A lone tryptophan, the only one in the target, sits in a loop just past the end of a helix, with hydrophobic and charged side chains for neighbours. It belongs to an antitoxin Xre-like helix-turn-helix domain-containing protein from Burkholderiaceae, and the binder being designed against it is a 122-residue nanobody.

The target, possibly one domain of the full protein: MLLVSPEQIAAVMALPRVPHSVAELDAQVRDGLPKSALREGVEHATRSAEERRALLARIVPEATFKRRRDKLSPDESEKTERLARIVATARYVWDDEGDAREFLNTMHPLLEGRTP

The starting nanobody: QVQLQESGGGLVQAGGSLRLSCAVSGSISGIAFLDWYRQAPGKQRELVASLLDDGLSMYADSVKGRFTITRDNAKNTVYLQMNSLKPEDTAVYYCHAISKRGSAGGRGRRYWGQGTQVTVSS

This is the structural model for those sequences.
């Protein structure tokens, strides 16, 4: 069982349709998340505009993001969900948003971790 | 309370390998994040690898492809396999954990090991 629920992960991304299962969240990721999901996710993970731009750029090139009309690609959506899961887990563990954000900022370079 | 004890550090030639171990007292299943940090002399401590409870692993760019974090729940142990070691990897390596919240609520706690020295000679 996941430490955090699909609803909690979706809340980080402010998803308009709230998933009620892992399967539903995965389906939304495969279909492509709204570009606002990435914007919300990086907002919760960072402390400054510079940090937000840097983290966003690791997931999708800035020019590409600007050109997106509505949805992220499936690959960008997977990375966005991974970011949201990390944020949700940190918020669950910490009762202080400042401590959670500090921990999250040390995790920025790790967002595309190895999958064995 | 969780206690962390690192082992496996030592002196190794560049290009060599080491495996660090971190023994977790208590249940490793009560841990939300398992991490390895390192601190070289005169430098700030940096996150090297992180492992979430759900199996998601993450690595600093400087070690990606060379280091692997894993856990063995039966042995209450987390590992850092370090391959293709470079002199720049010389540091004290620390095991770090953040516990899950208890059933009554509250907040997770941070735990640090004492560190184990890794020295990579050219």
């Amino acid at each position: 069982m996941l430490l955090v629920s699909p609803e909690q992960i979706a809340a980080v991304m402010a998803l308009p349709r709230v998933p009620h299962s892992v399967a539903e969240l995965d389906a939304q990721v495969r279909d492509g998340l709204p570009k606002s999901a990435l914007r919300e996710g990086v907002e919760h993970a960072t402390r400054s505009a510079e940090e937000r731009r840097a983290l966003l750029a690791r997931i999708v090139p800035e020019a590409t993001f600007k050109r997106r009309r509505d949805k992220l690609s499936p690959d960008e959506s997977e990375k966005t969900e991974r970011l949201a899961r990390i944020v949700a887990t940190a918020r669950y563990v910490w009762d202080d948003e400042g401590d959670a954000r500090e921990f999250l900022n040390t995790m920025h370079p790790l967002l595309e971790g190895r999958t064995p | 309370q969780v206690q962390l004890q690192e082992s496996g550090g030592g002196l190794v030639q560049a290009g060599g390998s080491l495996r660090l171990s971190c023994a977790v007292s208590g249940s490793i299943s009560g841990i939300a994040f398992l991490d390895w940090y390192r601190q070289a002399p005169g430098k700030q401590r940096e996150l090297v690898a992180s492992l979430l409870d759900d199996g998601l692993s993450m690595y600093a760019d400087s070690v990606k492809g060379r280091f692997t974090i894993t856990r063995d729940n039966a042995k209450n142990t987390v590992y850092l396999q370090m391959n293709s070691l470079k002199p720049e990897d010389t540091a004290v390596y620390y095991c770090h954990a953040i516990s899950k919240r208890g059933s009554a609520g509250g907040r997770g706690r941070r735990y640090w090991g004492q560190g184990t020295q890794v020295t990579v000679s050219s």

Every structure and every effect on binding here is a computed judgment, not a measurement. Residues are numbered sequentially along each chain, without an antibody numbering scheme. Each variant makes its replacements in the best nanobody so far, called the parent sequence. At the outset, that parent has no reliably predicted position on the target.

Is the S99F variant, with phenylalanine for a small serine in the binder's CDR3 loop, a stronger or weaker binder than the parent sequence? Neither: it is predicted to be about on par. Neither version settles convincingly on the target, so there are no contacts to compare, and the serine stays.

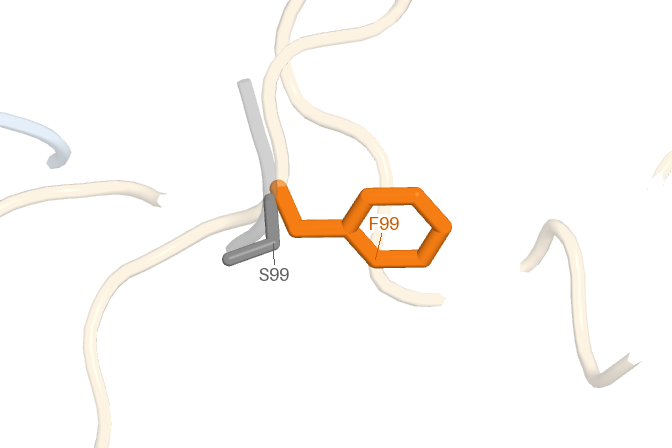
S99F, with the old side chain in gray and the new in orange; target residues, blue in close-ups, are too distant to be drawn here. Only one of the repeated predictions is pictured each time, with dashes for its possible hydrogen bonds; a bond that most other predictions lack is treated as absent in the text.

Does A32Y/S57Y, which puts tyrosines into CDR1 and CDR2, gain or lose affinity? It is predicted to lose affinity. Both replacements turn a small side chain into a large aromatic one, but with no trustworthy pose, neither can be singled out. The pair is dropped.

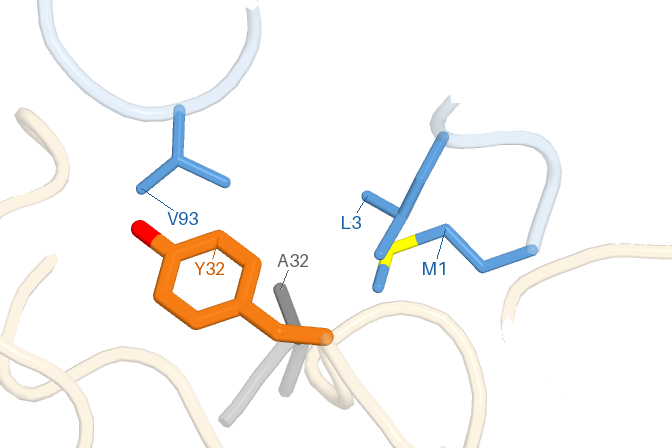
A32Y, shown with target residues M1, L3 and V93.

Does S57A in CDR2 retain, exceed or fall short of the parent's binding? It roughly retains it, by prediction. Removing the serine's hydroxyl makes little apparent difference, and the nanobody's placement stays uncertain. The parent sequence is unchanged.

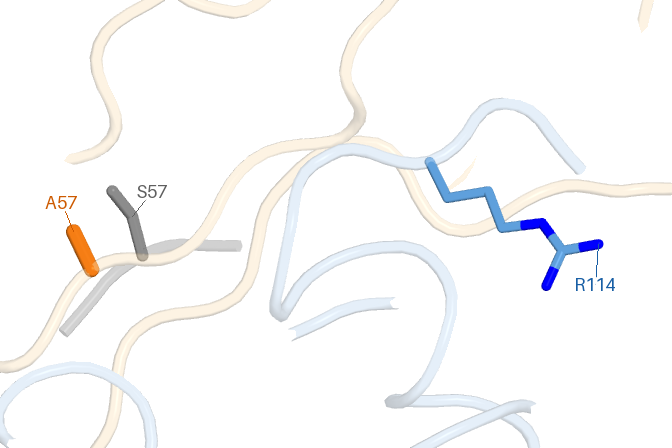
S57A, shown with target residue R114.

How does A32S/Y59F change affinity for the target? The prediction is that it lowers it. The variant adds a hydroxyl in CDR1 and removes one in CDR2. No dependable interface emerges to show which matters, and neither is kept.

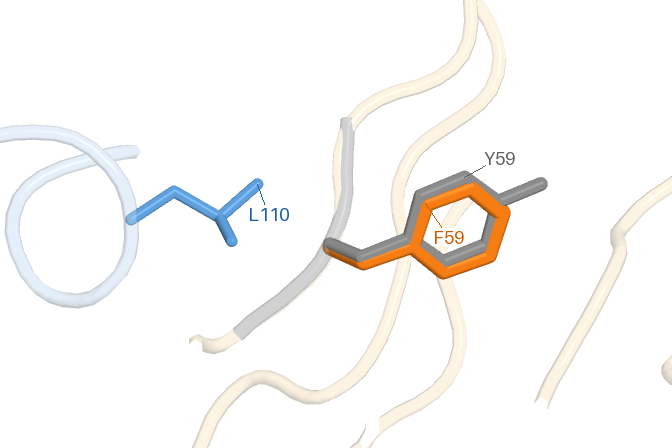
Y59F with target residue L110, the old binder laid onto the new pose.

How does A32F/S50I alter the way the binder recognises the target? Modelled recognition worsens. Phenylalanine in CDR1 and isoleucine in CDR2 add hydrophobic surface, which generally helps only where it meets a matching surface. The pose remains unresolved, and the variant is set aside.

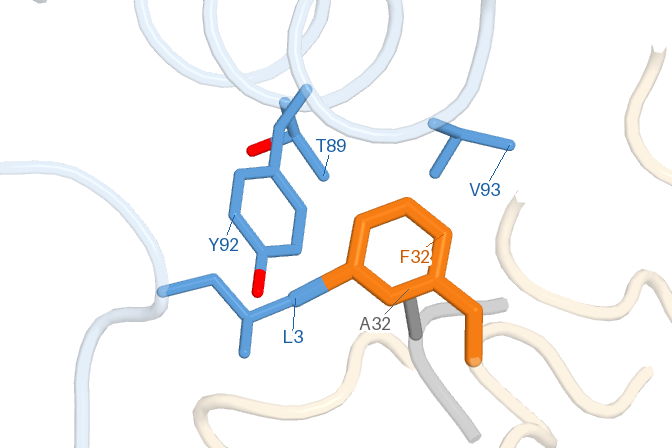
A32F, shown with target residues L3, T89, Y92 and V93.

With L56W/Y59D in CDR2, would you call the result a stronger or weaker binder? Weaker, according to the prediction. A leucine grows into tryptophan while an aromatic ring gives way to a short acid. The structures are too uncertain to separate bulk from charge, and the parent stays.

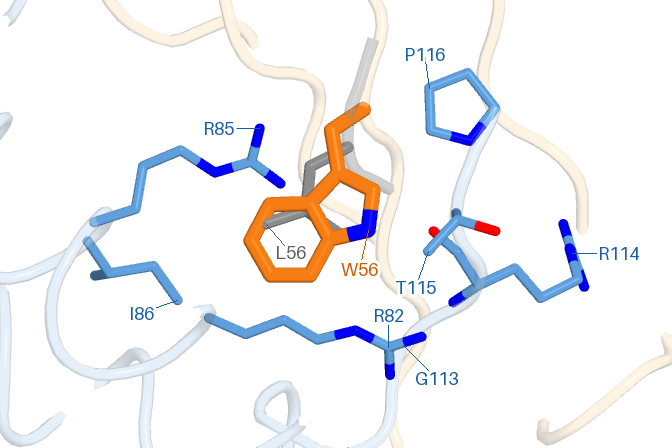
L56W, shown with target residues including R82, R85, I86 and P116.

Is F33E/G108L stronger or weaker than the parent sequence? It is predicted to be weaker. CDR1 trades a hydrophobic ring for a negative charge, and CDR3 trades a flexible glycine for leucine. Either could be costly, but there are no reliable contacts to consult. Both are discarded.

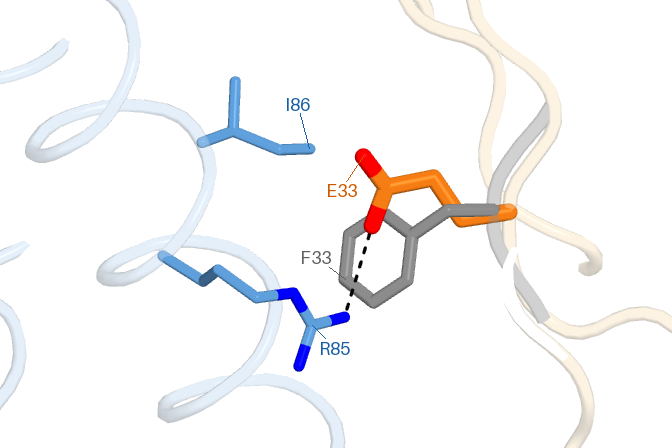
F33E with target residues R85 and I86, the old binder laid onto the new pose.

Does the nanobody gain or lose affinity with S50W/R101F? Its computed affinity falls. Aromatic rings replace a small polar residue in CDR2 and a positive one in CDR3, yet the nanobody still finds no definite seat. The starting sequence remains the parent.

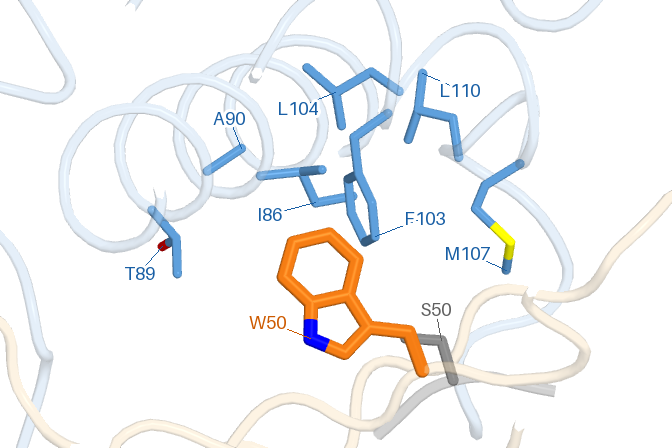
S50W, shown with target residues including I86, T89, F103 and M107.

Does D54I match, exceed or fall short of the parent's binding? It is predicted to fall short. The replacement swaps a negative charge in CDR2 for a branched hydrocarbon. The charge may be useful, although no credible pose shows a partner for it at this stage. The aspartate stays.

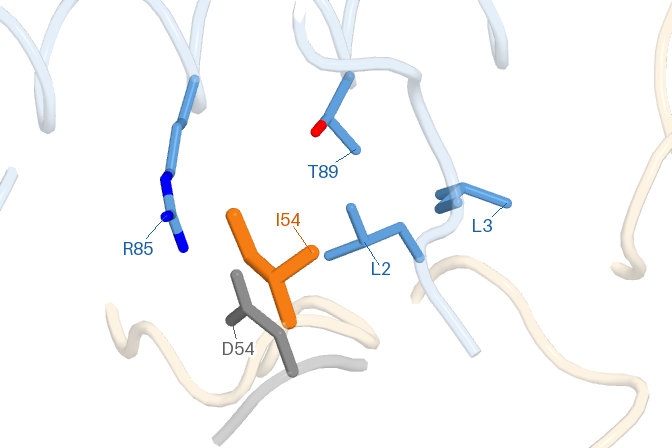
D54I, shown with target residues L2, L3, R85 and T89.

What does F33Y/S50R do to affinity? It is expected to lower it. The CDR1 ring gains a hydroxyl and CDR2 gains a long, positive side chain. With the placement still in doubt, the cause is unclear, and neither replacement goes forward.

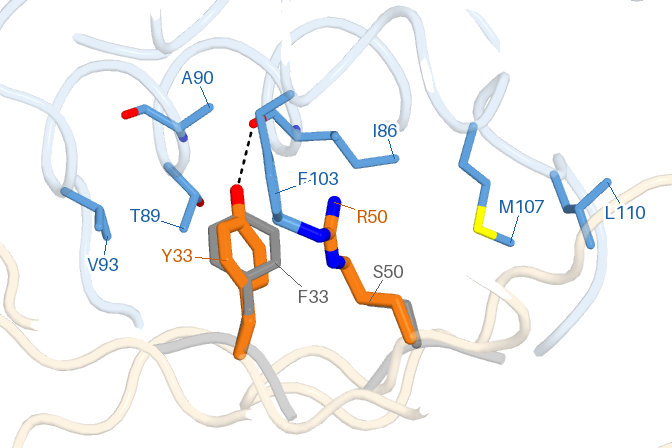
F33Y/S50R, shown with target residues including I86, T89, V93, F103 and M107.

How does I28T, in CDR1, alter recognition of the target? Predicted recognition improves greatly, and this variant becomes the parent sequence. The nanobody now takes up a pose whose contacts can be read.

Those contacts do not explain the gain, because binder T28 has no consistent partner on the target. Threonine keeps isoleucine's branching close to the backbone but is smaller and polar. It may change how CDR1 arranges itself, letting other residues meet the target, though that is only an inference.

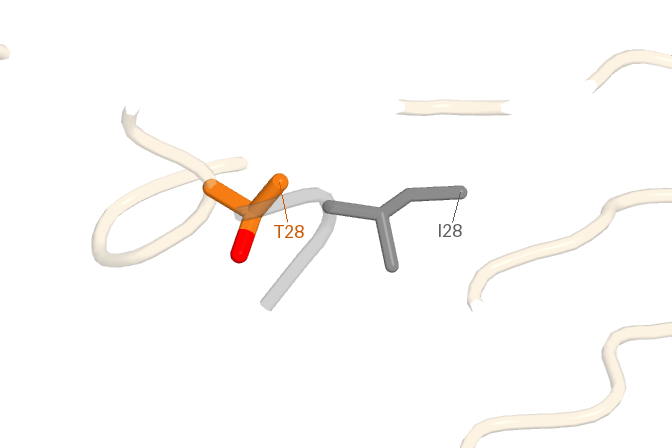
I28T, with no target residue near enough to be drawn.

If D53L is made in CDR2, is the result a stronger or weaker binder? Weaker, by prediction, so the parent keeps its aspartate. Binder D53 rests against target L3 and forms a hydrogen bond with its backbone. Leucine still lies against L3 and also reaches target M1, but its side chain cannot make that bond.

Elsewhere, binder D54 gains contact with target L2 and R85, while binder F33 loses target A90 and binder I98 loses target V93. Extra contact near the target's N-terminus seems a poor exchange for the hydrogen bond and the packing along the helix.

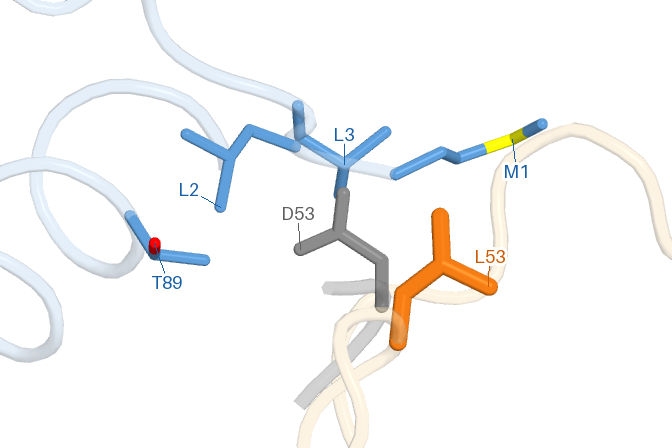
D53L, shown with target residues M1, L2, L3 and T89.

Is the R110Q variant, changed in CDR3, stronger or weaker than the parent sequence? It is predicted to be stronger, and R110Q is carried forward with I28T. The binder's arginine lies against target W94, the lone tryptophan, whereas the shorter, neutral glutamine only grazes target M107.

The pose also shifts. Binder F33 comes against target H108, binder D35 forms a hydrogen bond to that histidine, and the binder's framework residue Y37 forms one to the backbone of target M107. In exchange, binder L47 and M58 leave target L110, and M58 also leaves target M107. The benefit probably comes from this new seating, since histidine offers both a ring to pack against and nitrogens to bond with.

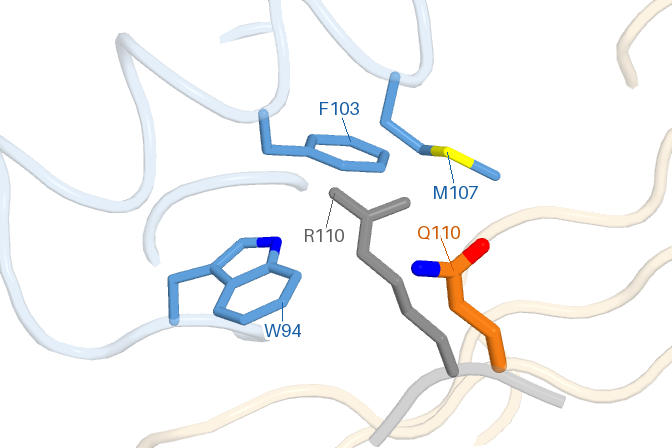
R110Q, shown with target residues W94, F103 and M107.

Does R107Y, also in CDR3, gain or lose affinity? It loses predicted affinity and is not kept. Binder R107 lies against target W94 and forms a salt bridge with target D99. Tyrosine does neither, and merely brushes target V93.

Binder L47 and M58 return to target L110, while target H108 loses both its hydrogen bond from binder D35 and its contact with binder L47. The cost could lie in the arginine's lost contacts, in the loosened hold on the histidine, or in both.

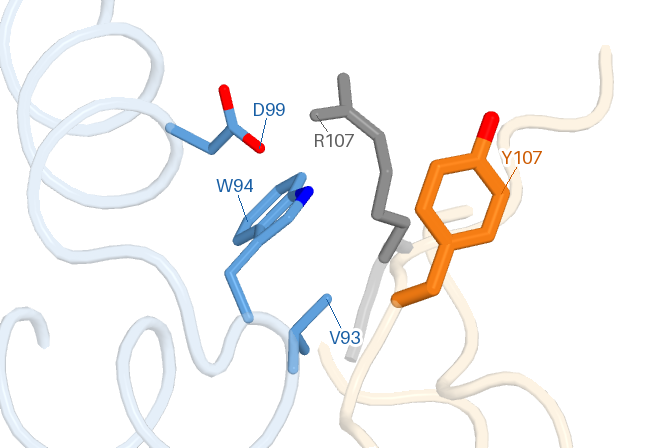
R107Y, shown with target residues V93, W94 and D99.

With R110Q now in place, does D53L retain, exceed or fall short of the parent's binding? It again falls short in the prediction, and D53 stays. Leucine preserves the contact with target L3 but gives up the hydrogen bond to its backbone. This time no other contacts change, which strengthens the inference that the polar bond is what makes aspartate valuable here.

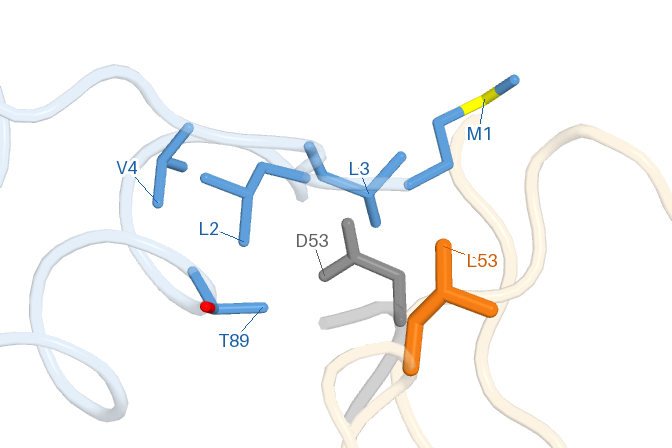
D53L, shown with target residues M1, L2, L3, V4 and T89.

How does S99A/R107N, a pair of CDR3 replacements, change affinity? It is predicted to raise it, and both join the parent sequence. Binder position 99 makes only glancing contact with target V93, as serine or as alanine. At binder position 107, asparagine gives up the arginine's close contact with target W94 and its salt bridge to target D99, and lightly touches target V93, W94 and D95.

These contacts do not account for the gain, and neither replacement is tested alone. They do show that the salt bridge is dispensable in this pairing. Unlike the tyrosine variant, this one keeps the contacts with target H108, which suggests that preserving them matters more.

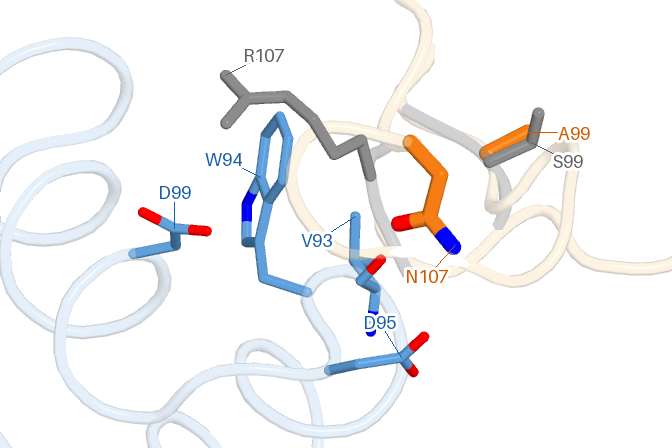
S99A/R107N, shown with target residues V93, W94, D95 and D99.

How does D54F, in CDR2, alter recognition of the target? Modelled recognition becomes far worse, and the replacement is rejected. Binder D54 forms a salt bridge with target R85. Phenylalanine instead lies against R85 and target L2, while binder Y59 gains contact with target R114 and binder W112 with target M107.

The added packing apparently cannot make up for leaving R85 without its negative partner. That reading also fits the earlier D54I result, although that variant offers no reliable structure to check.

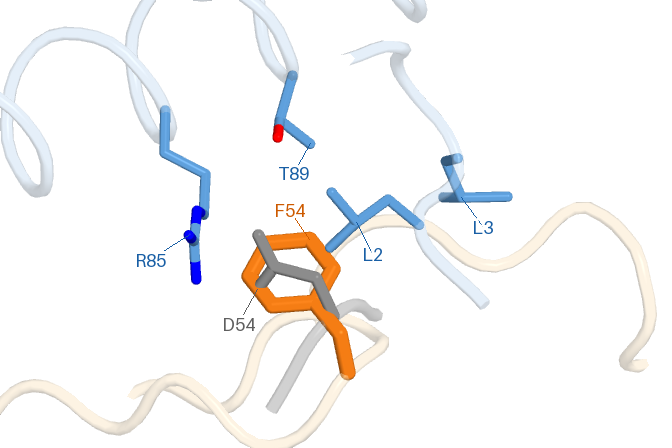
D54F, shown with target residues L2, L3, R85 and T89.

The best design overall is I28T/S99A/R107N/R110Q. It is predicted to bind far better than the starting nanobody, and its interface is modelled with confidence.

Its sequence: QVQLQESGGGLVQAGGSLRLSCAVSGSTSGIAFLDWYRQAPGKQRELVASLLDDGLSMYADSVKGRFTITRDNAKNTVYLQMNSLKPEDTAVYYCHAIAKRGSAGGNGRQYWGQGTQVTVSS

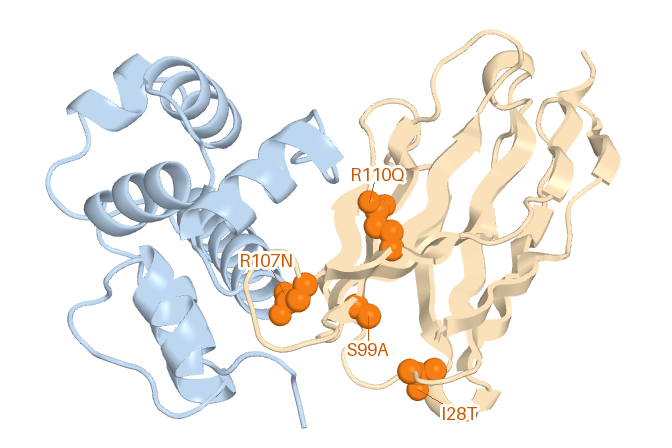
The whole final complex, with the target pale blue, the binder pale orange and the side chains that differ from the start as orange spheres.

So what does this target want from a binder? The predictions favor a hydrophobic centre laid across its helices. Binder F33 meets target T89, A90, F103 and H108, binder L52 covers target I86 and T89, and binder I98 covers target V93 and F103. Binder L56 and M58 extend that surface around target I86, and the binder's small A32 sits against target Y92. Variants altering binder positions 32, 33 or 56 all fare worse, but each carries another replacement and lacks a reliable pose, so they are only loose warnings.

Around that centre, the predictions favor well-placed polar groups. The clearest cases are in CDR2, where D53 bonds to the backbone of target L3 and D54 pairs with target R85. Target H108 takes hydrogen bonds from binder D35 and S50, with binder L47 alongside and binder Y37 holding the neighbouring backbone. Binder K100 supplies a positive charge for target D95 and bonds to the backbone of target Y92, though no variant tests it.

The favored design also has threonine at binder position 28, neutral glutamine at 110, and alanine at 99 together with asparagine at 107, all of which may act mainly through loop shape and seating. What to avoid is replacing either CDR2 aspartate with a hydrophobic residue, or making changes that loosen the hold on target H108. No variant that introduces a new aromatic ring improves predicted binding, even when it adds contacts.